Client: How does a binder grip a surface where acidic side chains lie right beside greasy ones? My target is a DUF541 domain-containing protein from Desulfobacterales, and my binder is a nanobody, each numbered sequentially.

Target: MYDVKADIDKNRIYITIGRLEDEAEMQSLAQAASTECRKLKKEFTCITDLRKYEIQDDMFEDYVKQAQEAMIRAGMSKVVRVRRETGLLGHFQFDNVSMDVGYHAENVTTMEEAEKILDEKAE

Starting nanobody: QVQLQESGGGLVQAGGSLRLTCALSERISSLNYMGWFRQPPGKEREFVASLSWRRGTTHYTDSVKGRFTISRDNAENTLYLQMNSLKTEDTAVYYCAALVIRRGPRNTASDYWGQGTQVTVSS

Predicted starting complex, target first:
Amino acid sequence: MYDVKADIDKNRIYITIGRLEDEAEMQSLAQAASTECRKLKKEFTCITDLRKYEIQDDMFEDYVKQAQEAMIRAGMSKVVRVRRETGLLGHFQFDNVSMDVGYHAENVTTMEEAEKILDEKAE
Amino acid sequence: QVQLQESGGGLVQAGGSLRLTCALSERISSLNYMGWFRQPPGKEREFVASLSWRRGTTHYTDSVKGRFTISRDNAENTLYLQMNSLKTEDTAVYYCAALVIRRGPRNTASDYWGQGTQVTVSS
Repeated sequence: MYDVKADIDKNRIYITIGRLEDEAEMQSLAQAASTECRKLKKEFTCITDLRKYEIQDDMFEDYVKQAQEAMIRAGMSKVVRVRRETGLLGHFQFDNVSMDVGYHAENVTTMEEAEKILDEKAE
Repeated sequence: QVQLQESGGGLVQAGGSLRLTCALSERISSLNYMGWFRQPPGKEREFVASLSWRRGTTHYTDSVKGRFTISRDNAENTLYLQMNSLKTEDTAVYYCAALVIRRGPRNTASDYWGQGTQVTVSS
């Protein structure tokens, strides 16, 4: 399951990723991110909530990259990821993909930290 | 028991080269990623390079791009890091890491770390 919502007032997209059942759901997530960010203005920010993320095959990296590229083309300026753990999984499946598209994402453990970081940058 | 063993560290002059090797104690059919991290003196461990084991995709932190090359032995479960044009800033303990993802009703991940090998770059 996943959820993708734009907050027009904050100029921010919220992505939550839990357990994805198959490749079709991974594709649907990438498409939803691309579609939803069109509601936002350039320089929009993103919070990706991974606290409920369930481990996926390395093919998921292709869909993460697709979504990041689409959001960067739409004007995304900064991403913060929320994870409970700092282990290798998050690094190899998310941080590496961000490096591929030329963007460095910050990682925090709570939504409050993520909002604070992005609220300070929105000035 | 899976164990990672680094070798090839040592003392080298700036501008020199070293090749790090990471050997797995046994073949792992579920191996997804391997990589190199380093811990500079008085700093937190940081990402250096990674290899997606089955896909062959590589990633590098910006400070090592063009100087370091991650690779593997086709016949064995051995990971290499060729480090060229070494700088004093590359001085660190270098750690090999592996991520194994096992498929099931819920996928699981296991992180494996080597003991580390010291690299010291003198000016």

Consultant: It must cover the target's I55, L88, L89 and F92 without stripping water from D57, D58, E61, D62 and D100 unless it offers polar partners in return. Every structure and binding effect here is computed, and none is measured.

Client: Taking the starting nanobody as the reference, should I101T in CDR3 be avoided?

Consultant: Not necessarily; it is predicted to be neutral. The smaller, more polar threonine touches the target's I55 just as isoleucine does. The reference stays.

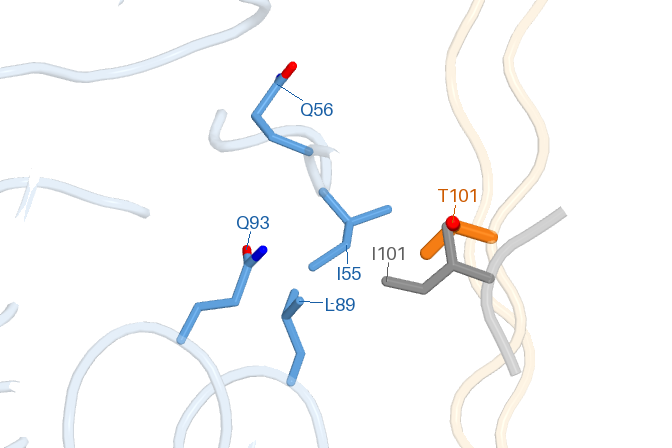
I101T beside target I55, Q56, L89 and Q93, with the old side chain gray, the new one orange and target residues blue. Dashes in these pictures mark polar contacts in a single prediction; the description keeps to bonds found in a majority of the models.

Client: Tell me whether G35L, L99F and I101L together leave binding better or worse.

Consultant: Better, by prediction. In CDR1, glycine only grazes the target's F92, whereas leucine rests against it, plausibly filling a hydrophobic gap. The pose shifts: binder position 99 leaves L88, L89 and F92 for I55 and Q56, position 101 moves from I55 to D57, and the binder's N32 engages D57 and D58. No single substitution can take the credit, but all three enter the new reference.

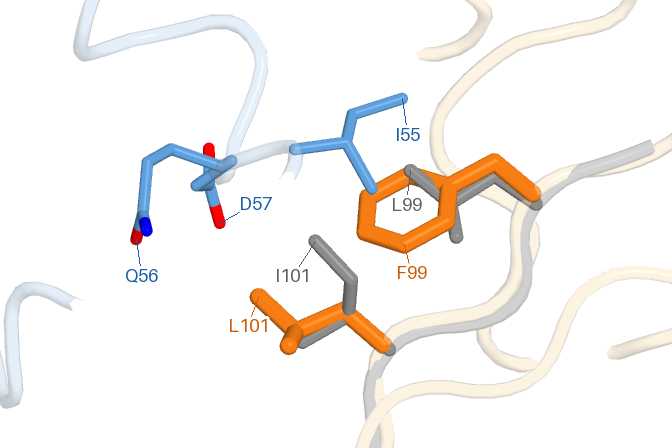
L99F and I101L near target I55, Q56 and D57, with the old binder laid onto the new pose.

Client: Does Y33L in CDR1 compromise binding?

Consultant: Yes, severely in the prediction. Tyrosine lies against the target's D58, F92 and Q93 and hydrogen-bonds to E61 and Q93. Leucine has neither ring nor hydroxyl, which may be why no reliable pose emerges.

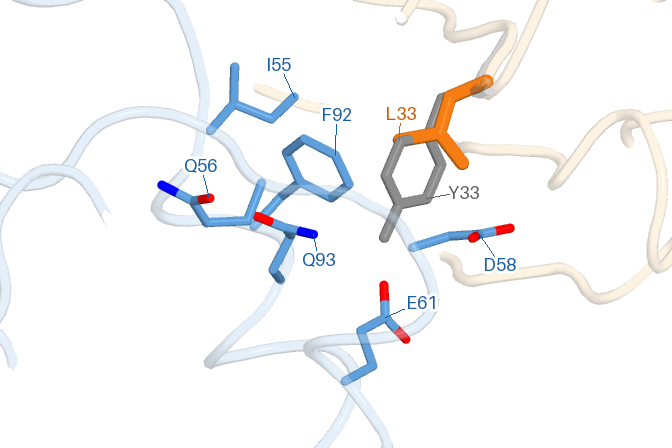
Y33L laid onto the earlier pose, among target I55, Q56, D58, E61, F92 and Q93.

Client: With Y33K, F99L and V100I, would you call the binder stronger or weaker?

Consultant: Much weaker, as modelled. Lysine forms salt bridges with the target's D58 and E61 but gives up tyrosine's contacts with F92 and Q93, and the binder's N32 loses its hold. L99 touches I55 and L89 instead of I55 and Q56, while position 100 makes no lasting contact either way. Losing tyrosine is my suspect, though the changes come together.

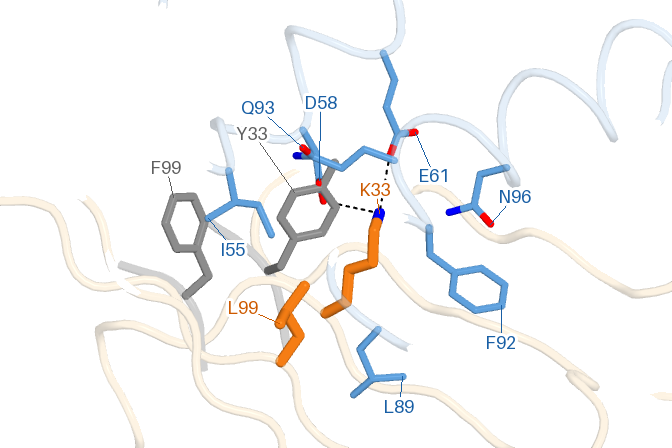
Y33K and F99L with target I55, D58, E61, L89, F92, Q93 and N96.

Client: Does N32T in CDR1 undermine what the reference does well?

Consultant: No, it is expected to keep pace. Threonine keeps asparagine's contact with the target's D57 and D58 but drops the hydrogen bonds to D58, so those seem dispensable. The reference retains N32.

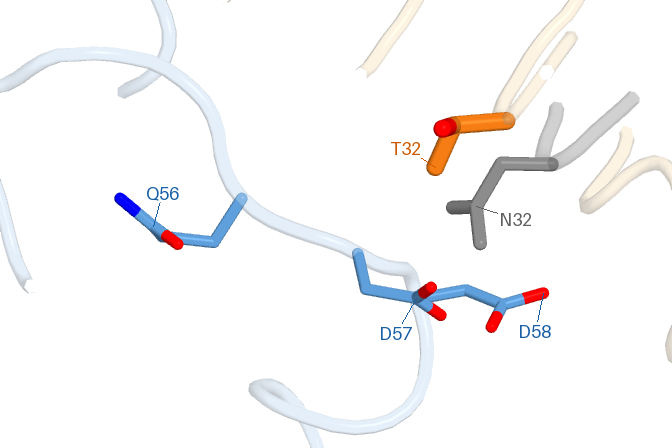
N32T next to target Q56, D57 and D58.

Client: Should H59N in CDR2 be avoided?

Consultant: Yes, predicted binding drops sharply. Histidine touches the target's N96 and D100 and hydrogen-bonds to D100. Asparagine keeps only N96, perhaps because it is too short to reach the acid.

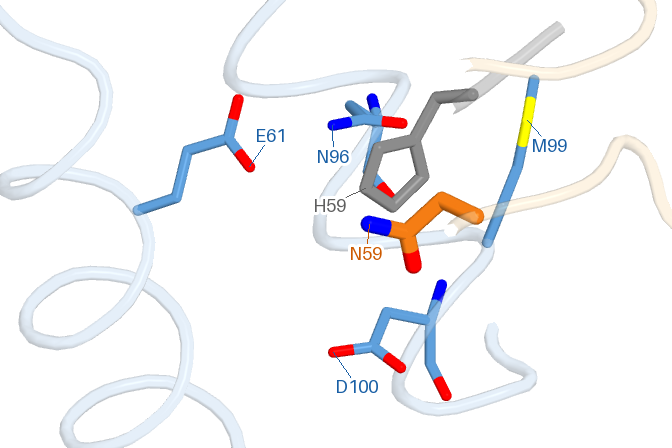
H59N near target E61, N96, M99 and D100.

Client: Does S50A, also in CDR2, leave binding better or worse?

Consultant: Neither; computed binding looks about equal. Alanine still meets the target's F92 but cannot make serine's hydrogen bond to N96. The binder's H59 trades D100 for a hydrogen bond to E61, and its T57 also bonds to E61, which may compensate. So the D100 bond itself looks replaceable. The reference keeps S50.

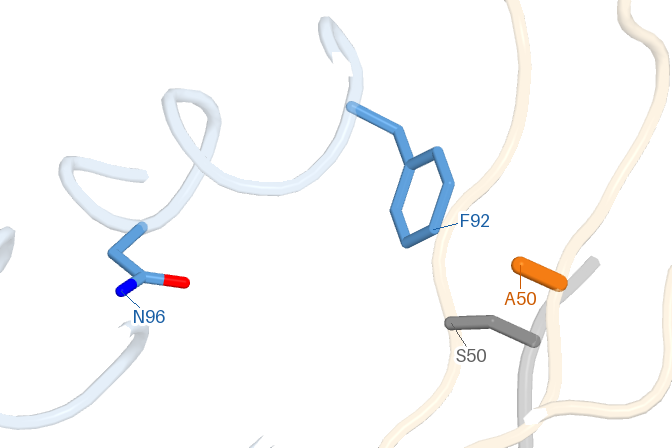
S50A beside target F92 and N96.

Client: Does L35F compromise binding relative to the reference?

Consultant: Yes, the predicted loss is large. Phenylalanine keeps leucine's contact with the target's F92 and adds L89, but binder S50 loses its bond to N96 and F99 leaves Q56. The contacts don't explain so steep a fall; the ring may be too bulky here.

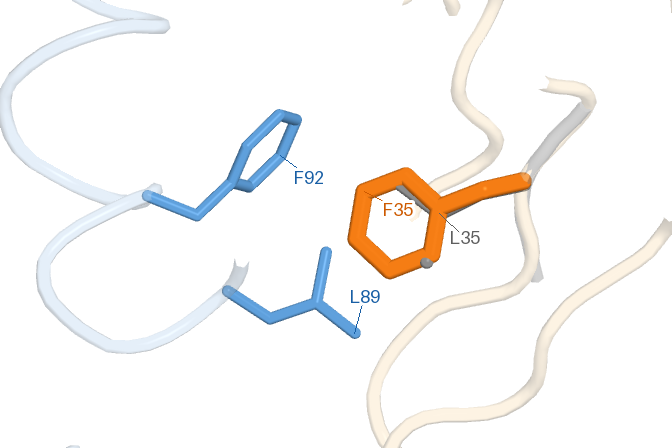
L35F with target L89 and F92, the old binder laid onto the new pose.

Client: Would S50I, R55L and L101Y make a stronger or weaker binder?

Consultant: Far weaker by prediction, with no dependable pose. In the reference, CDR2's R55 makes a salt bridge with the target's D62 and a hydrogen bond to the D58 backbone; a leucine side chain offers neither. Isoleucine replaces the small serine by F92 and N96, and tyrosine adds bulk by D57. Any of these could be responsible.

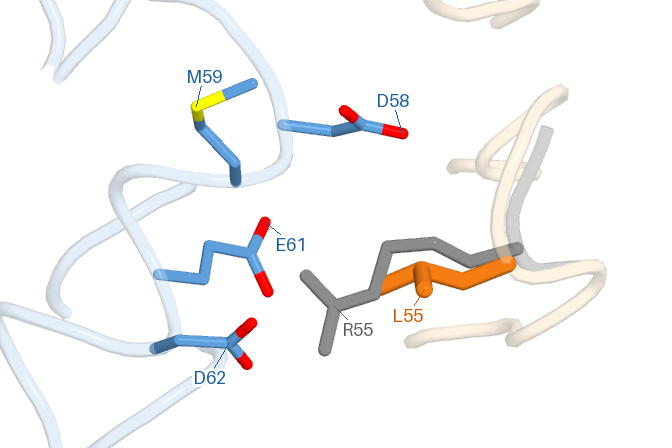
R55L laid onto the earlier pose, near target D58, M59, E61 and D62.

Client: Does Y33R undermine the reference's hold on the target?

Consultant: Yes, it is predicted to undermine it badly. Arginine might seem suited to the target's D58 and E61, yet the model finds no convincing placement. Charge apparently cannot replace tyrosine's fit against F92 and Q93.

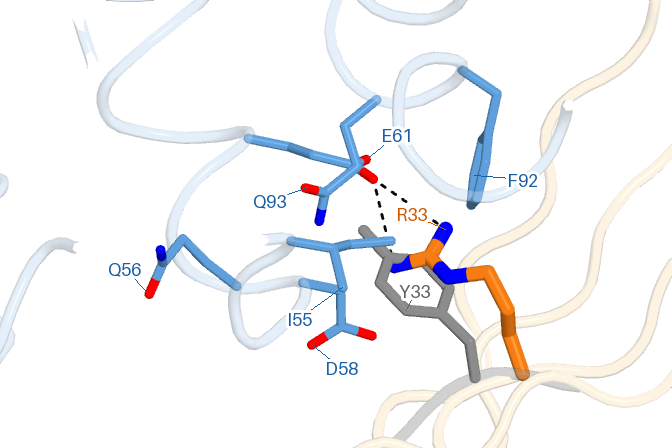
Y33R among target I55, Q56, D58, E61, F92 and Q93.

Client: Should the combination of N32H, Y33N and F99L be avoided?

Consultant: Yes, expected binding falls steeply and the pose becomes uncertain. The set alters the binder's contacts with D57 and D58 at position 32, and with I55 and Q56 at 99. Asparagine at 33 can hydrogen-bond but lacks tyrosine's reach and ring, a likely cause that this candidate cannot isolate.

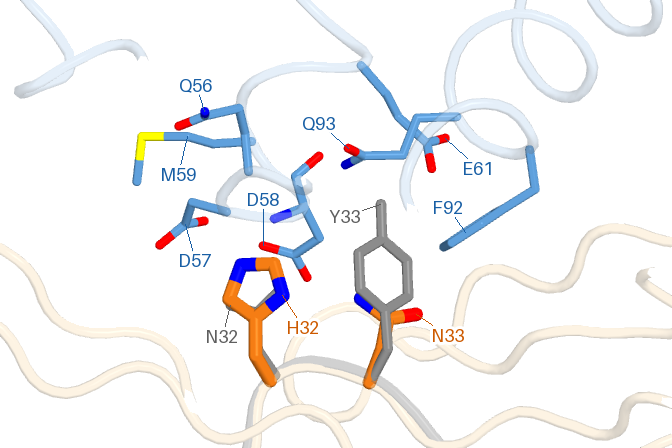
N32H and Y33N laid onto the earlier pose, with target Q56, D57, D58, M59, E61, F92 and Q93.

Client: Tell me whether F99L alone leaves binding better or worse.

Consultant: Better, the predictions say. Leucine keeps phenylalanine's contact with the target's I55 and gives up Q56. That does not explain the gain, though a smaller hydrophobic side chain may sit more easily. This becomes the reference, restoring the original L99 while keeping L35 and L101. It also suggests that F99L is not what hurts the combinations containing it.

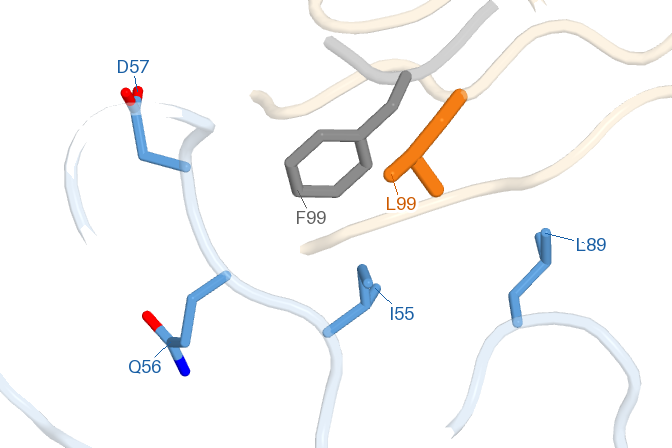
F99L near target I55, Q56, D57 and L89.

Client: Does Y33I compromise binding against this reference?

Consultant: Yes, heavily as modelled, leaving no trustworthy pose. Isoleucine cannot make tyrosine's hydrogen bonds to the target's E61 and Q93, and its branched shape probably substitutes poorly for a flat ring against F92.

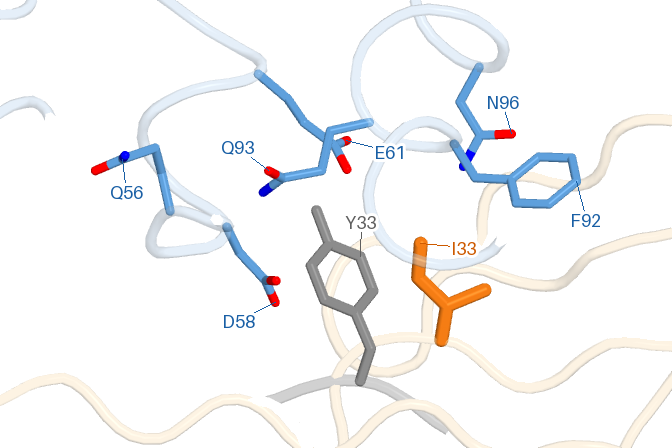
Y33I with target Q56, D58, E61, F92, Q93 and N96.

Client: If Y33K, L101I and R103K are made, is the binder stronger or weaker?

Consultant: Much weaker, by computation. Lysine at 33 again pairs with the target's D58 and E61 at the expense of F92 and Q93. The pose shifts, position 101 returns from D57 to I55, and the binder's N32 lets go of D57 and D58. K103 merely brushes D57, where arginine has no consistent contact. The blame is not isolated, but the result fits the other tyrosine replacements.

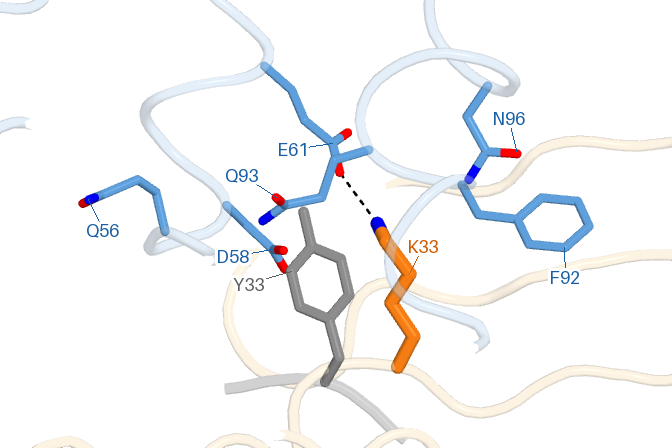
Y33K beside target Q56, D58, E61, F92, Q93 and N96.

Client: Does D111L in CDR3 undermine the reference?

Consultant: Yes, predicted binding is weaker. Aspartate sits against the target's L89, which might seem to invite a hydrophobic partner, yet leucine hardly reaches it. The binder's F37 and R45 also lose L88, and its R106 loses R19. Aspartate may help hold the loop in shape.

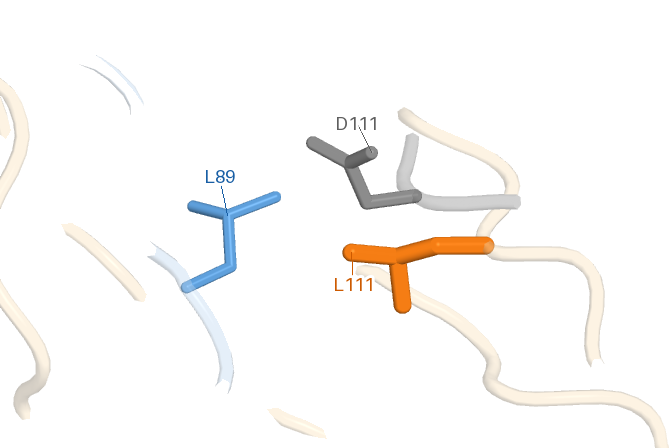
D111L next to target L89.

Client: Which design comes out best overall?

Consultant: The one carrying G35L and I101L, whose separate contributions remain unknown. It is predicted to bind far better than the start, with moderate confidence in the interface.

Final nanobody: QVQLQESGGGLVQAGGSLRLTCALSERISSLNYMLWFRQPPGKEREFVASLSWRRGTTHYTDSVKGRFTISRDNAENTLYLQMNSLKTEDTAVYYCAALVLRRGPRNTASDYWGQGTQVTVSS

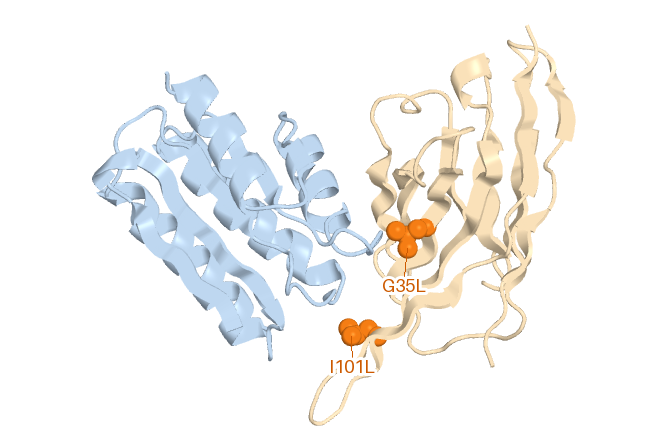
The whole final complex, with the target pale blue, the binder pale orange and side chains that differ from the start as orange spheres.

Client: So what does this target want from a binder?

Consultant: The predictions favor tyrosine at binder position 33 above all, its ring against the target's F92 and its hydroxyl available for E61 and Q93. They favor leucine at 35 against F92, at 99 against I55 and, less certainly, at 101 beside D57. Histidine at 59 and aspartate at 111 are worth keeping. Binder R54 and R55 pair with the acidic D57 and D62, and framework F37, R45, F47 and W113 cover the L88, L89 and F92 patch, though none is tested alone. Position 32 tolerates threonine and position 50 alanine. The predictions argue against aliphatic or positively charged replacements for Y33, phenylalanine at 35 or 99, asparagine at 59 and leucine at 111.